# Refining a three-helix minibinder against an integrase

A tyrosine close to the end of the target chain is the busiest residue of this site: five binder side chains lean on it or bond to it. The target is an integrase from Pseudomonadota, and the sequence shown may be only one domain of it. Integrases insert one stretch of DNA into another. The binder is a 63-residue minibinder.

Target sequence: MNLSKRNQAHKIYPYLLKDLEVTYSNQVWCSDITYIRLQQGFVYLVAIMDWHSRYILSWRVSISLESTFCVEALEEAIEQYGIPKIFNTDQGVQFTSEQFICILKKYNIQISMDGKGRALDNVFIERFWRSLKQEKIYRIILTIVKEAKAAIKEYIDFYNHERMHQALGYRTPSLMYYKQKVA
Starting binder sequence: QFSDEFSEEEIVELFERGARRGLSPLLRDATRAFAQAANGPNPEAARERFVAYLREIREVLSQ

Here is the predicted structure of the unmutated complex.
Amino acid sequence: MNLSKRNQAHKIYPYLLKDLEVTYSNQVWCSDITYIRLQQGFVYLVAIMDWHSRYILSWRVSISLESTFCVEALEEAIEQYGIPKIFNTDQGVQFTSEQFICILKKYNIQISMDGKGRALDNVFIERFWRSLKQEKIYRIILTIVKEAKAAIKEYIDFYNHERMHQALGYRTPSLMYYKQKVA
Amino acid sequence: QFSDEFSEEEIVELFERGARRGLSPLLRDATRAFAQAANGPNPEAARERFVAYLREIREVLSQ
């Protein structure tokens, strides 16, 4: 019997956020994937969000649903904003892939995955998807990927730095990220 | 703190006023510099960049 042949790709990790209060920036990051419709077809969008501040740390667009663009988003977020204590995702194959998990392990980030029936833990990034689509994407015609990237970039800059959020005490995510970083 | 030039209250005000003036690129760059000063490998250089972006925001707001 050869236990060394066991592949850790797509290993499921326990949910770590039960009874945890998220009170400062970089305590918990989360990620999710959505699609953006074009005139012909669609593209995938991944984003990484700082849970406490709602700040969108990084994002990528891809025509294919593979782990590579998720890895790129994670690497940029780490490069620009540092290391979270916990990274939480669903159990999607992109987030359980060996490529993605290896980065989290490399930086000693605790890995947390939603169990079935924990949809409320994704509510903030799902609200962001709705805002992006209703406030920007559905109001314009997108023909090619380059146009989708430009629209998404413009909206995320606005969302992070100019959009006031009632849930944040009428602050922007970037101000919230700054004020609550010292913990 | 990060600088003797800006108090905490001044930094908060610059973020709030910058948001109302639509200064996303400067605010993004400032936020990244702050994160790198707190968490990155070269905190002294990142603090200097953060202060420089705050000065730029203050300059634009003074117009």

That residue is the target's Tyr178. The binder's Glu8, Ile11, Phe34 and Phe50 all pack on it, and Glu8 also hydrogen-bonds to it. Around it lie the target's Tyr177, Tyr81 and Leu175, with an acidic patch at Asp157 and Glu162.

Everything below, structures and outcomes alike, is computed rather than measured, and real binding may differ. Each mutant is compared with the incumbent, the best design so far.

## L27D + F34W

The binder bearing L27D + F34W is predicted to underperform the incumbent by a wide margin. Both positions are on helix 2. Leu27 packs on the target's His161, and Phe34 on Tyr177, Tyr178 and Lys181; the mutant has no reliably predicted pose to compare. Asp27 probably suits a greasy contact poorly, being small and charged, but the two substitutions are not separated.

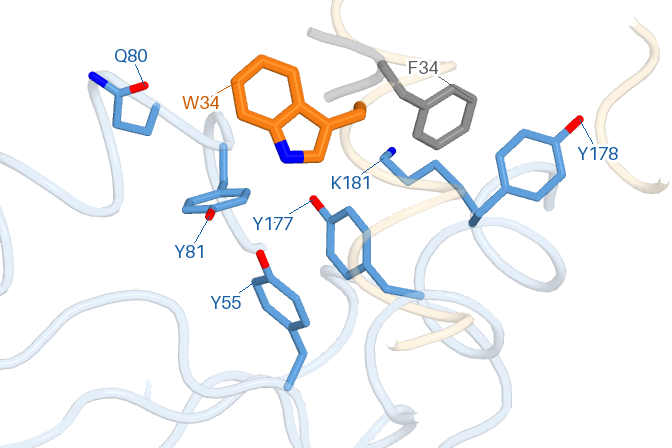
F34W laid onto the earlier pose, with the old side chain gray, the new one orange and target residues, including Tyr81, Tyr177 and Tyr178, blue. Dashes in these pictures mark polar contacts in a single prediction; the text counts only contacts that most of the models share.

## I11Q + R32Q + A38I

Should I11Q + R32Q + A38I be adopted, the target is expected to be held more weakly. On helix 1, Gln11 still packs on Tyr178 and adds a hydrogen bond to it. On helix 2, Gln32 keeps Arg32's contacts with Tyr81 but gives up its salt bridge with Glu76, while Ile38 loses Ala38's packing on Lys181. Glu8 also lets go of Tyr178. Polar Gln11 may be a poorer partner for the tyrosine than greasy Ile11, though any of the three could be responsible.

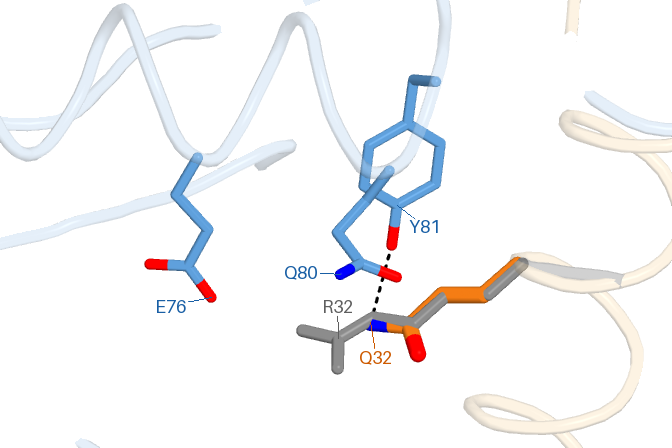
R32Q beside the target's Glu76, Gln80 and Tyr81.

## E8T + E16P

The interface with the target after E8T + E16P is predicted to be far less stable. Both residues sit on helix 1, where Glu8 bonds to and packs on Tyr178 and Glu16 packs on Leu175. No trustworthy pose emerges for the mutant. Proline is a poor fit inside a helix, so E16P may well disturb the helix itself, but E8T could contribute too.

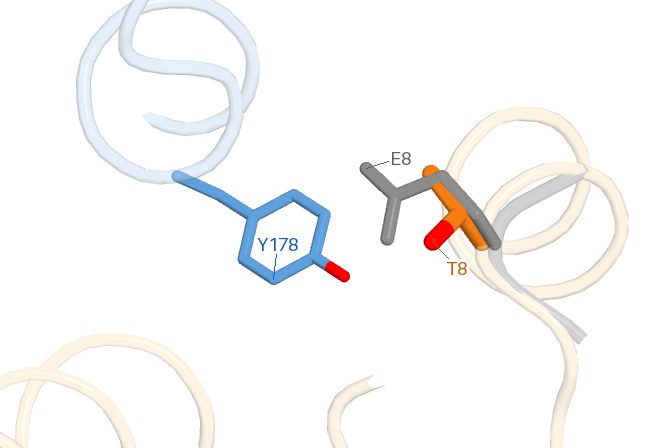
E8T beside the target's Tyr178.

## I11V + F50K

Introduce I11V + F50K and what you get is, by prediction, a steep decline in binding. Ile11 on helix 1 and Phe50 on helix 3 both pack on Tyr178 in the incumbent; the mutant's contacts cannot be read with confidence. The likelier culprit is Lys50, which puts a charge where an aromatic ring met the tyrosine, whereas I11V only trims a greasy side chain.

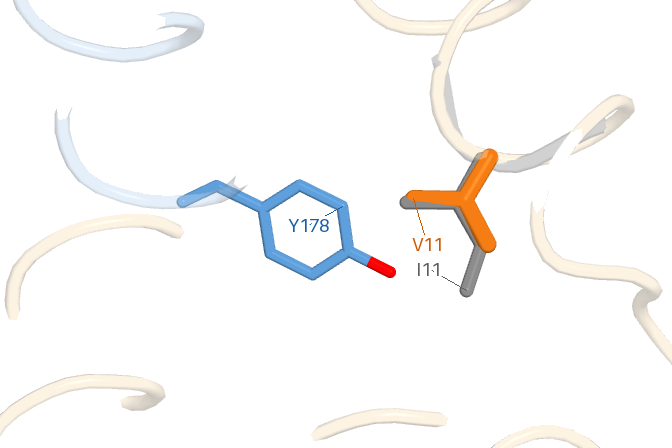
I11V laid onto the earlier pose, beside the target's Tyr178.

## F15M + A35M

The binder bearing F15M + A35M is predicted to underperform the incumbent. On helix 1, Met15 leaves Ser174 and Leu175 and packs on Tyr178 instead. On helix 2, Met35 keeps Ala35's contacts with Tyr81 and Tyr177. The surroundings change as well: Glu8 swaps Tyr178 for Val182, and Thr31 loses its packing on Tyr177 while its backbone gains a hydrogen bond to Tyr178. Methionine is much larger than alanine, which may push neighbours aside, but the pair was tested only together.

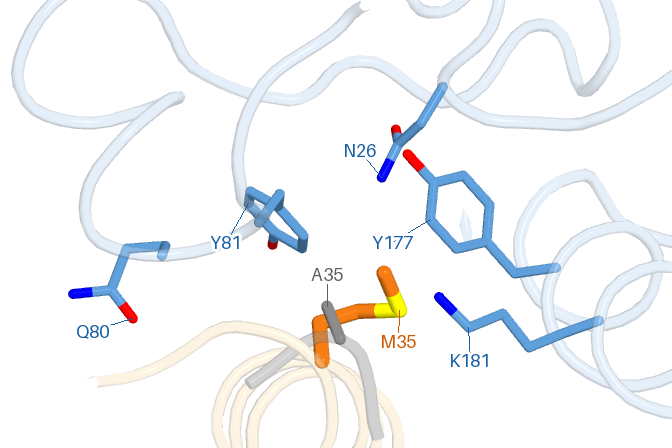
A35M beside target residues including Gln80, Tyr81 and Tyr177.

## R32Q + F50M

Should R32Q + F50M be adopted, the target is expected to be held more tightly. Gln32, on helix 2, again keeps the hydrogen bond and packing on Tyr81 and drops the salt bridge with Glu76. Met50, on helix 3, packs on Tyr178 just as Phe50 did. Phe34 loses its touch on Lys181. The contacts show only losses, so they do not explain the gain. Both substitutions are carried forward, and this mutant becomes the incumbent.

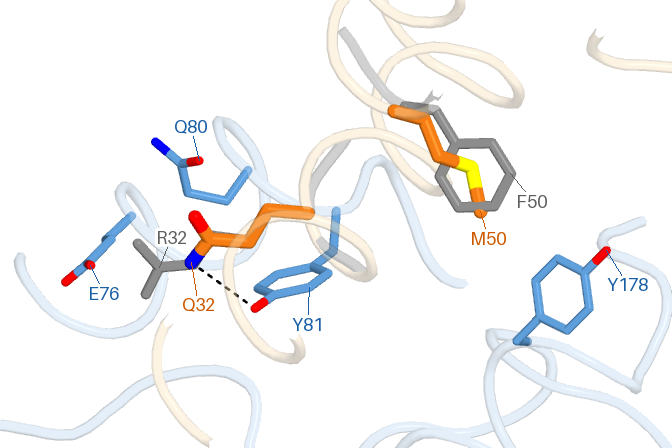
R32Q and F50M beside the target's Glu76, Gln80, Tyr81 and Tyr178.

## D4P + E8D + V12I

The interface with the target after D4P + E8D + V12I is predicted to be more stable. Residue 4, in the loop before helix 1, has no steady contact with the target before or after. Asp8 keeps the hydrogen bond to Tyr178 but not the packing. Ile12 holds Val12's contacts with Leu175 and Lys179 and adds Tyr178, plausibly because it is slightly larger. Elsewhere, Thr31 gains packing on Ser174 and Asn39 on Gly82. No single substitution can claim the credit; all three are carried forward in the new incumbent.

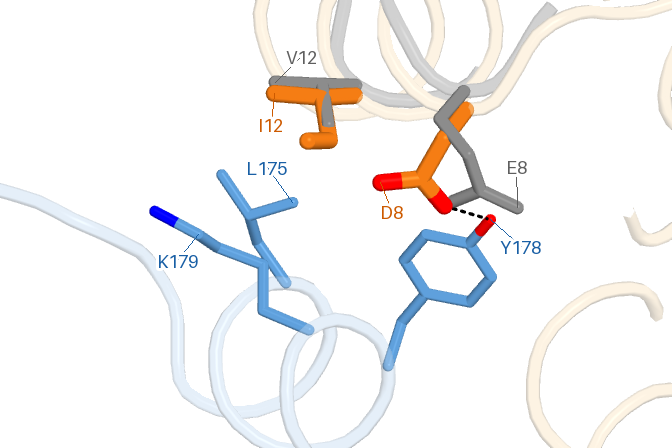
V12I and E8D beside the target's Leu175, Tyr178 and Lys179.

## R20Q + G22K + R28E

Introduce R20Q + G22K + R28E and what you get is a predicted decline in binding. Arg20, late in helix 1, only grazes Met164, and Gln20 loses even that. Lys22, in the following loop, gains packing on Glu162. On helix 2, Arg28 forms a salt bridge with Asp157; Glu28 still packs on His161 but now sets a negative charge near that aspartate. This repulsion is the likeliest cause, although Ser24 and Asn39 each lose a contact too.

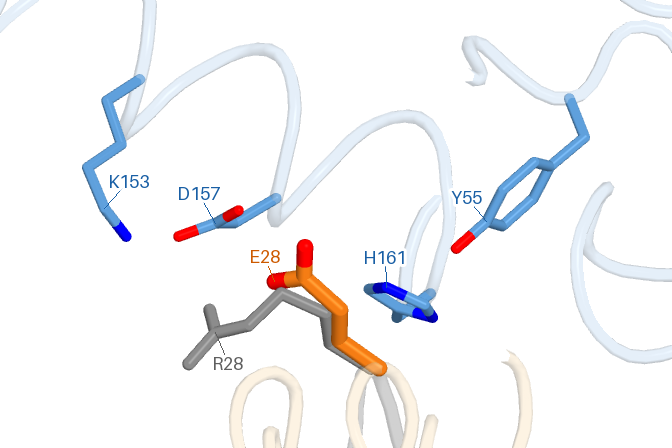
R28E beside the target's Tyr55, Lys153, Asp157 and His161.

## I12M + S24K + F34L

The binder bearing I12M + S24K + F34L is predicted to fall far short of the incumbent. Ile12 packs on Leu175, Tyr178 and Lys179, and Phe34 on Tyr177 and Tyr178. Ser24, at the start of helix 2, is especially well connected: its side chain bonds to the backbone of Asp157 and to Glu162, and its own backbone bonds to Glu162. The mutant's pose is too uncertain to read. Lysine is far bulkier than serine and may not fit among those contacts, but the blame is shared three ways.

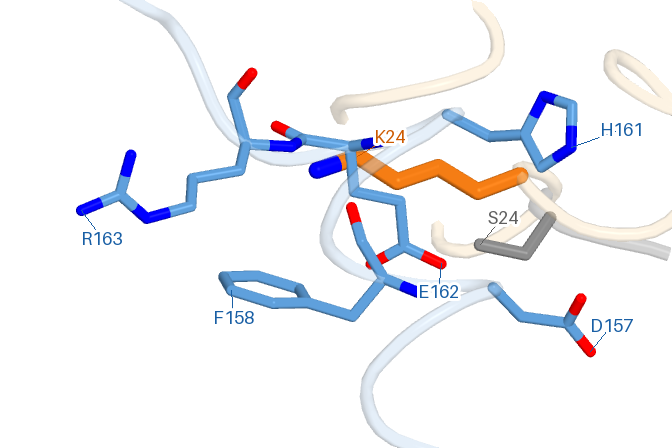
S24K laid onto the earlier pose, beside target residues including Asp157, His161 and Glu162.

## L27Y + T31S + N39L

Should L27Y + T31S + N39L be adopted, the target is expected to be held much more weakly. All three sit on helix 2: Leu27 on His161; Thr31 against Tyr55, Ser174 and Tyr177; Asn39 packing on Gly82, with its side chain bonded to the backbone of Tyr81. The model offers no dependable pose. Leucine cannot make Asn39's side-chain hydrogen bond, a probable part of the loss, but not one isolated here.

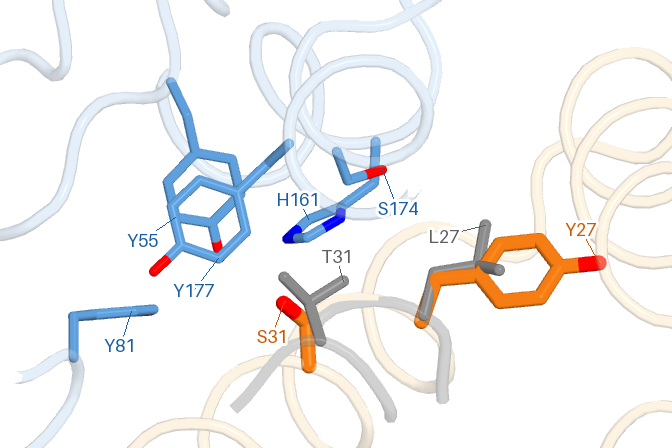
T31S and L27Y laid onto the earlier pose, beside target residues including Tyr55, His161 and Tyr177.

## I12L + E16L + Q36H

The interface with the target after I12L + E16L + Q36H is predicted to be far less stable. Ile12 and Glu16, on helix 1, both pack on Leu175, and Ile12 also reaches Tyr178 and Lys179. Gln36, on helix 2, makes only marginal contact with Glu79 and Gln80. The substitutions look fairly mild, and with no clear pose the contacts do not explain so large a drop.

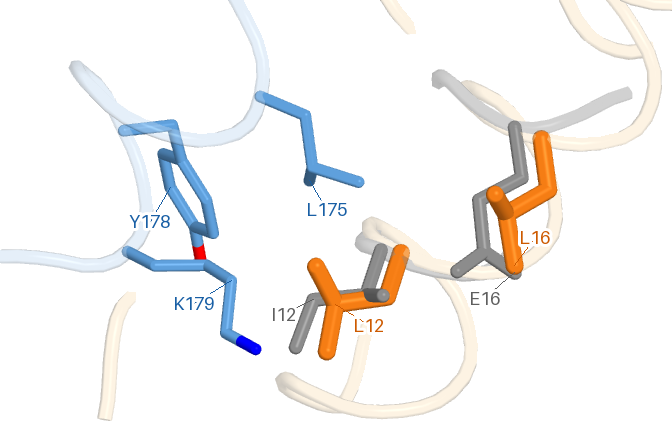
I12L and E16L laid onto the earlier pose, beside the target's Leu175, Tyr178 and Lys179.

## I11M + Q32W + F34L

Introduce I11M + Q32W + F34L and what you get is, by prediction, a sharp decline in binding. Ile11 packs on Tyr178, Gln32 bonds to and packs on Tyr81, and Phe34 covers Tyr177 and Tyr178. None of these contacts can be followed into the mutant, whose pose is unclear. Tryptophan is much larger than glutamine and may crowd the spot beside Tyr81, yet the other two changes are equally open to suspicion.

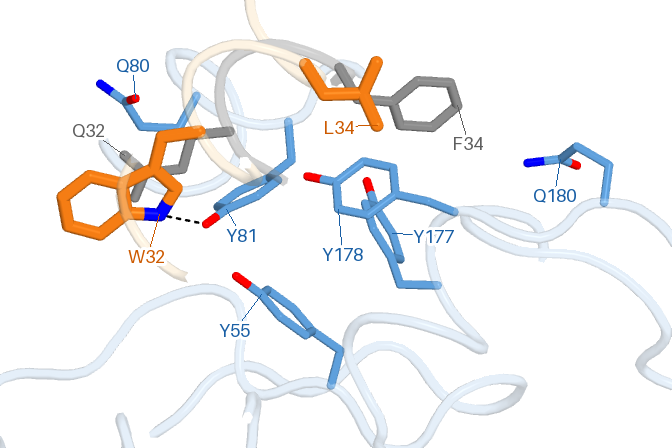
Q32W and F34L beside target residues including Tyr81, Tyr177 and Tyr178.

## I11V + M50F

The binder bearing I11V + M50F is predicted to perform about as well as the incumbent. Val11 and Phe50 both still pack on Tyr178, as Ile11 and Met50 do; the one listed loss is Asn39's packing on Gly82. Greasy side chains replace greasy ones, which probably explains the small effect. The incumbent stays as it is.

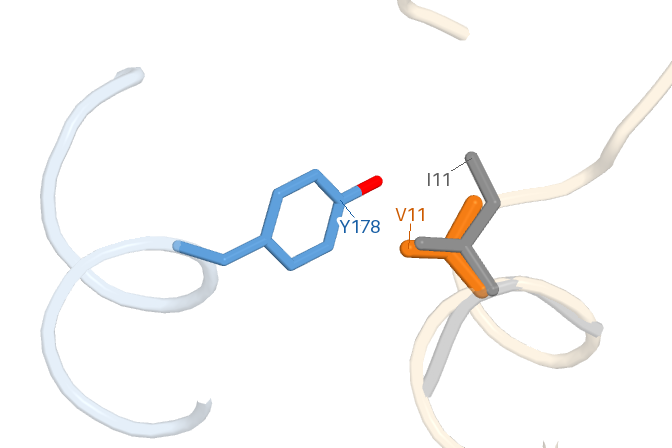
I11V beside the target's Tyr178.

## I12D + A19R + Q36D

Should I12D + A19R + Q36D be adopted, the target is expected to be held far more weakly. Ile12 packs on Leu175, Tyr178 and Lys179, while Ala19, further along helix 1, and Gln36 touch the target only lightly. The mutant has no settled pose. Asp12 puts a charge into a largely greasy contact, the most likely problem, though Arg19 and Asp36 came with it.

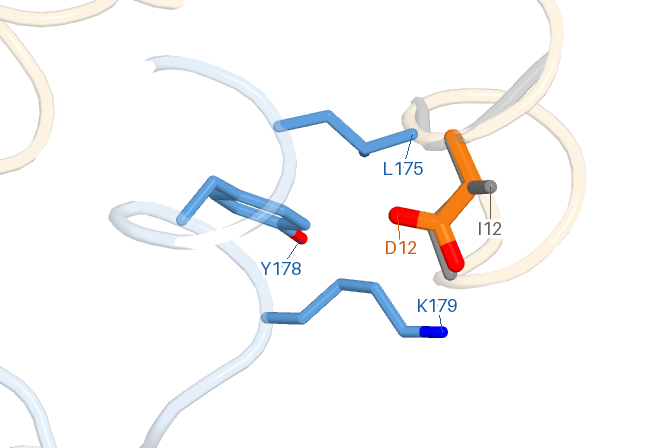
I12D laid onto the earlier pose, beside the target's Leu175, Tyr178 and Lys179.

## A19Y + S24Y + N39V

The interface with the target after A19Y + S24Y + N39V is predicted to be much less stable. Ala19 brushes His161, Glu162, Met164 and Thr172; Ser24 holds Asp157 and Glu162; Asn39 holds the backbone of Tyr81. No convincing pose survives. Two small residues become large tyrosines, so crowding is a fair guess, while Val39 also lacks asparagine's hydrogen-bonding group.

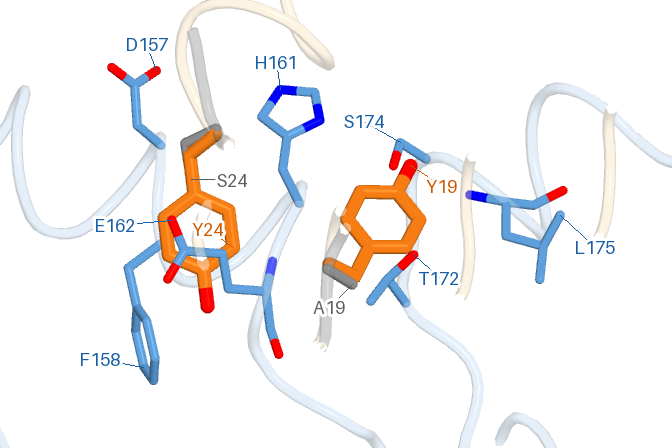
S24Y and A19Y laid onto the earlier pose, beside target residues including Asp157, His161, Glu162 and Thr172.

## F15R + T31H + A35G

Introduce F15R + T31H + A35G and what you get is, by prediction, a severe decline in binding. Phe15 packs on Ser174 and Leu175, Thr31 on Tyr55, Ser174 and Tyr177, and Ala35 on Tyr81 and Tyr177. The mutant's placement is unresolved. Arg15 swaps a greasy ring for a charge beside Leu175, which probably hurts, but its share cannot be separated from the others.

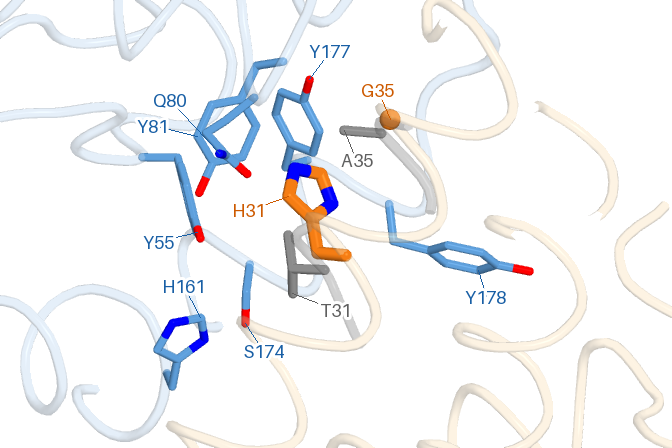
T31H and A35G laid onto the earlier pose, beside target residues including Tyr55, Tyr81 and Tyr177.

## G22Y + F34L

The binder bearing G22Y + F34L is predicted to trail the incumbent by a wide margin. Gly22, in the loop between helices 1 and 2, barely meets Glu162, whereas Phe34 packs on Tyr177 and Tyr178. The pose is again unreliable. Leucine lacks the aromatic ring that phenylalanine offers the two tyrosines, a likely reason, though Tyr22 may add to the harm.

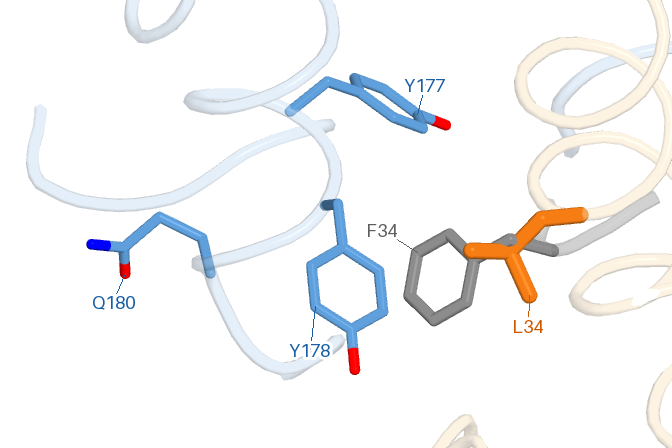
F34L laid onto the earlier pose, beside the target's Tyr177, Tyr178 and Gln180.

## The design that remains

The overall best is the mutant that added D4P, E8D and V12I to R32Q and F50M. It is predicted to bind better than the starting design.

Final binder sequence: QFSPEFSDEEIIELFERGARRGLSPLLRDATQAFAQAANGPNPEAARERMVAYLREIREVLSQ

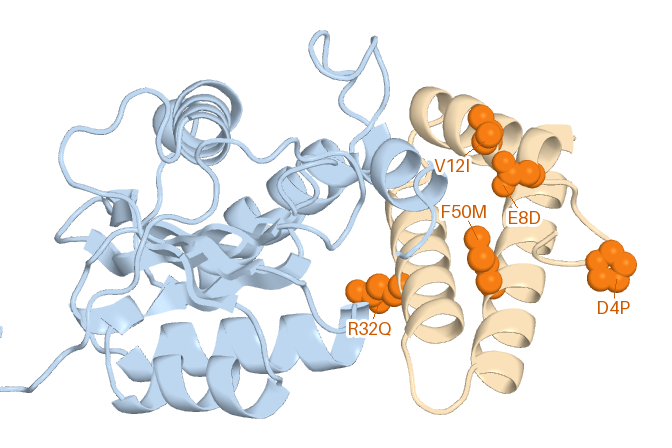
The whole final complex, with the target pale blue, the binder pale orange and the side chains that differ from the start shown as orange spheres.

## What this target wants from a binder

The predictions favor a greasy cover over the target's Tyr178. Position 11 accepts isoleucine or valine, and position 50 methionine or phenylalanine; lysine at 50 appears only in a mutant that fares far worse. Isoleucine at 12 belongs to the best design, while methionine, leucine and aspartate there all sit in failing combinations. Phenylalanine is the safe choice at 34, since every mutant that changes it drops sharply, though never on its own. Phenylalanine at 15, against Leu175, also looks worth keeping.

Beside the acidic patch, the predictions favor a small, hydrogen-bonding serine at 24 and a positive arginine at 28, facing Asp157. Near Tyr81, glutamine at 32 serves well in the best design, and asparagine at 39 supplies a side-chain hydrogen bond that leucine and valine cannot. At position 8, an acid that bonds to Tyr178 is favored, and aspartate suffices.

What to avoid, as far as these mixed substitutions can tell, is charge in the greasy contacts, a negative residue facing Asp157, proline within helix 1, and bulk at the small positions 19, 24 and 35. Most of these lessons come from substitutions made together, so each is best treated as a lead to test singly.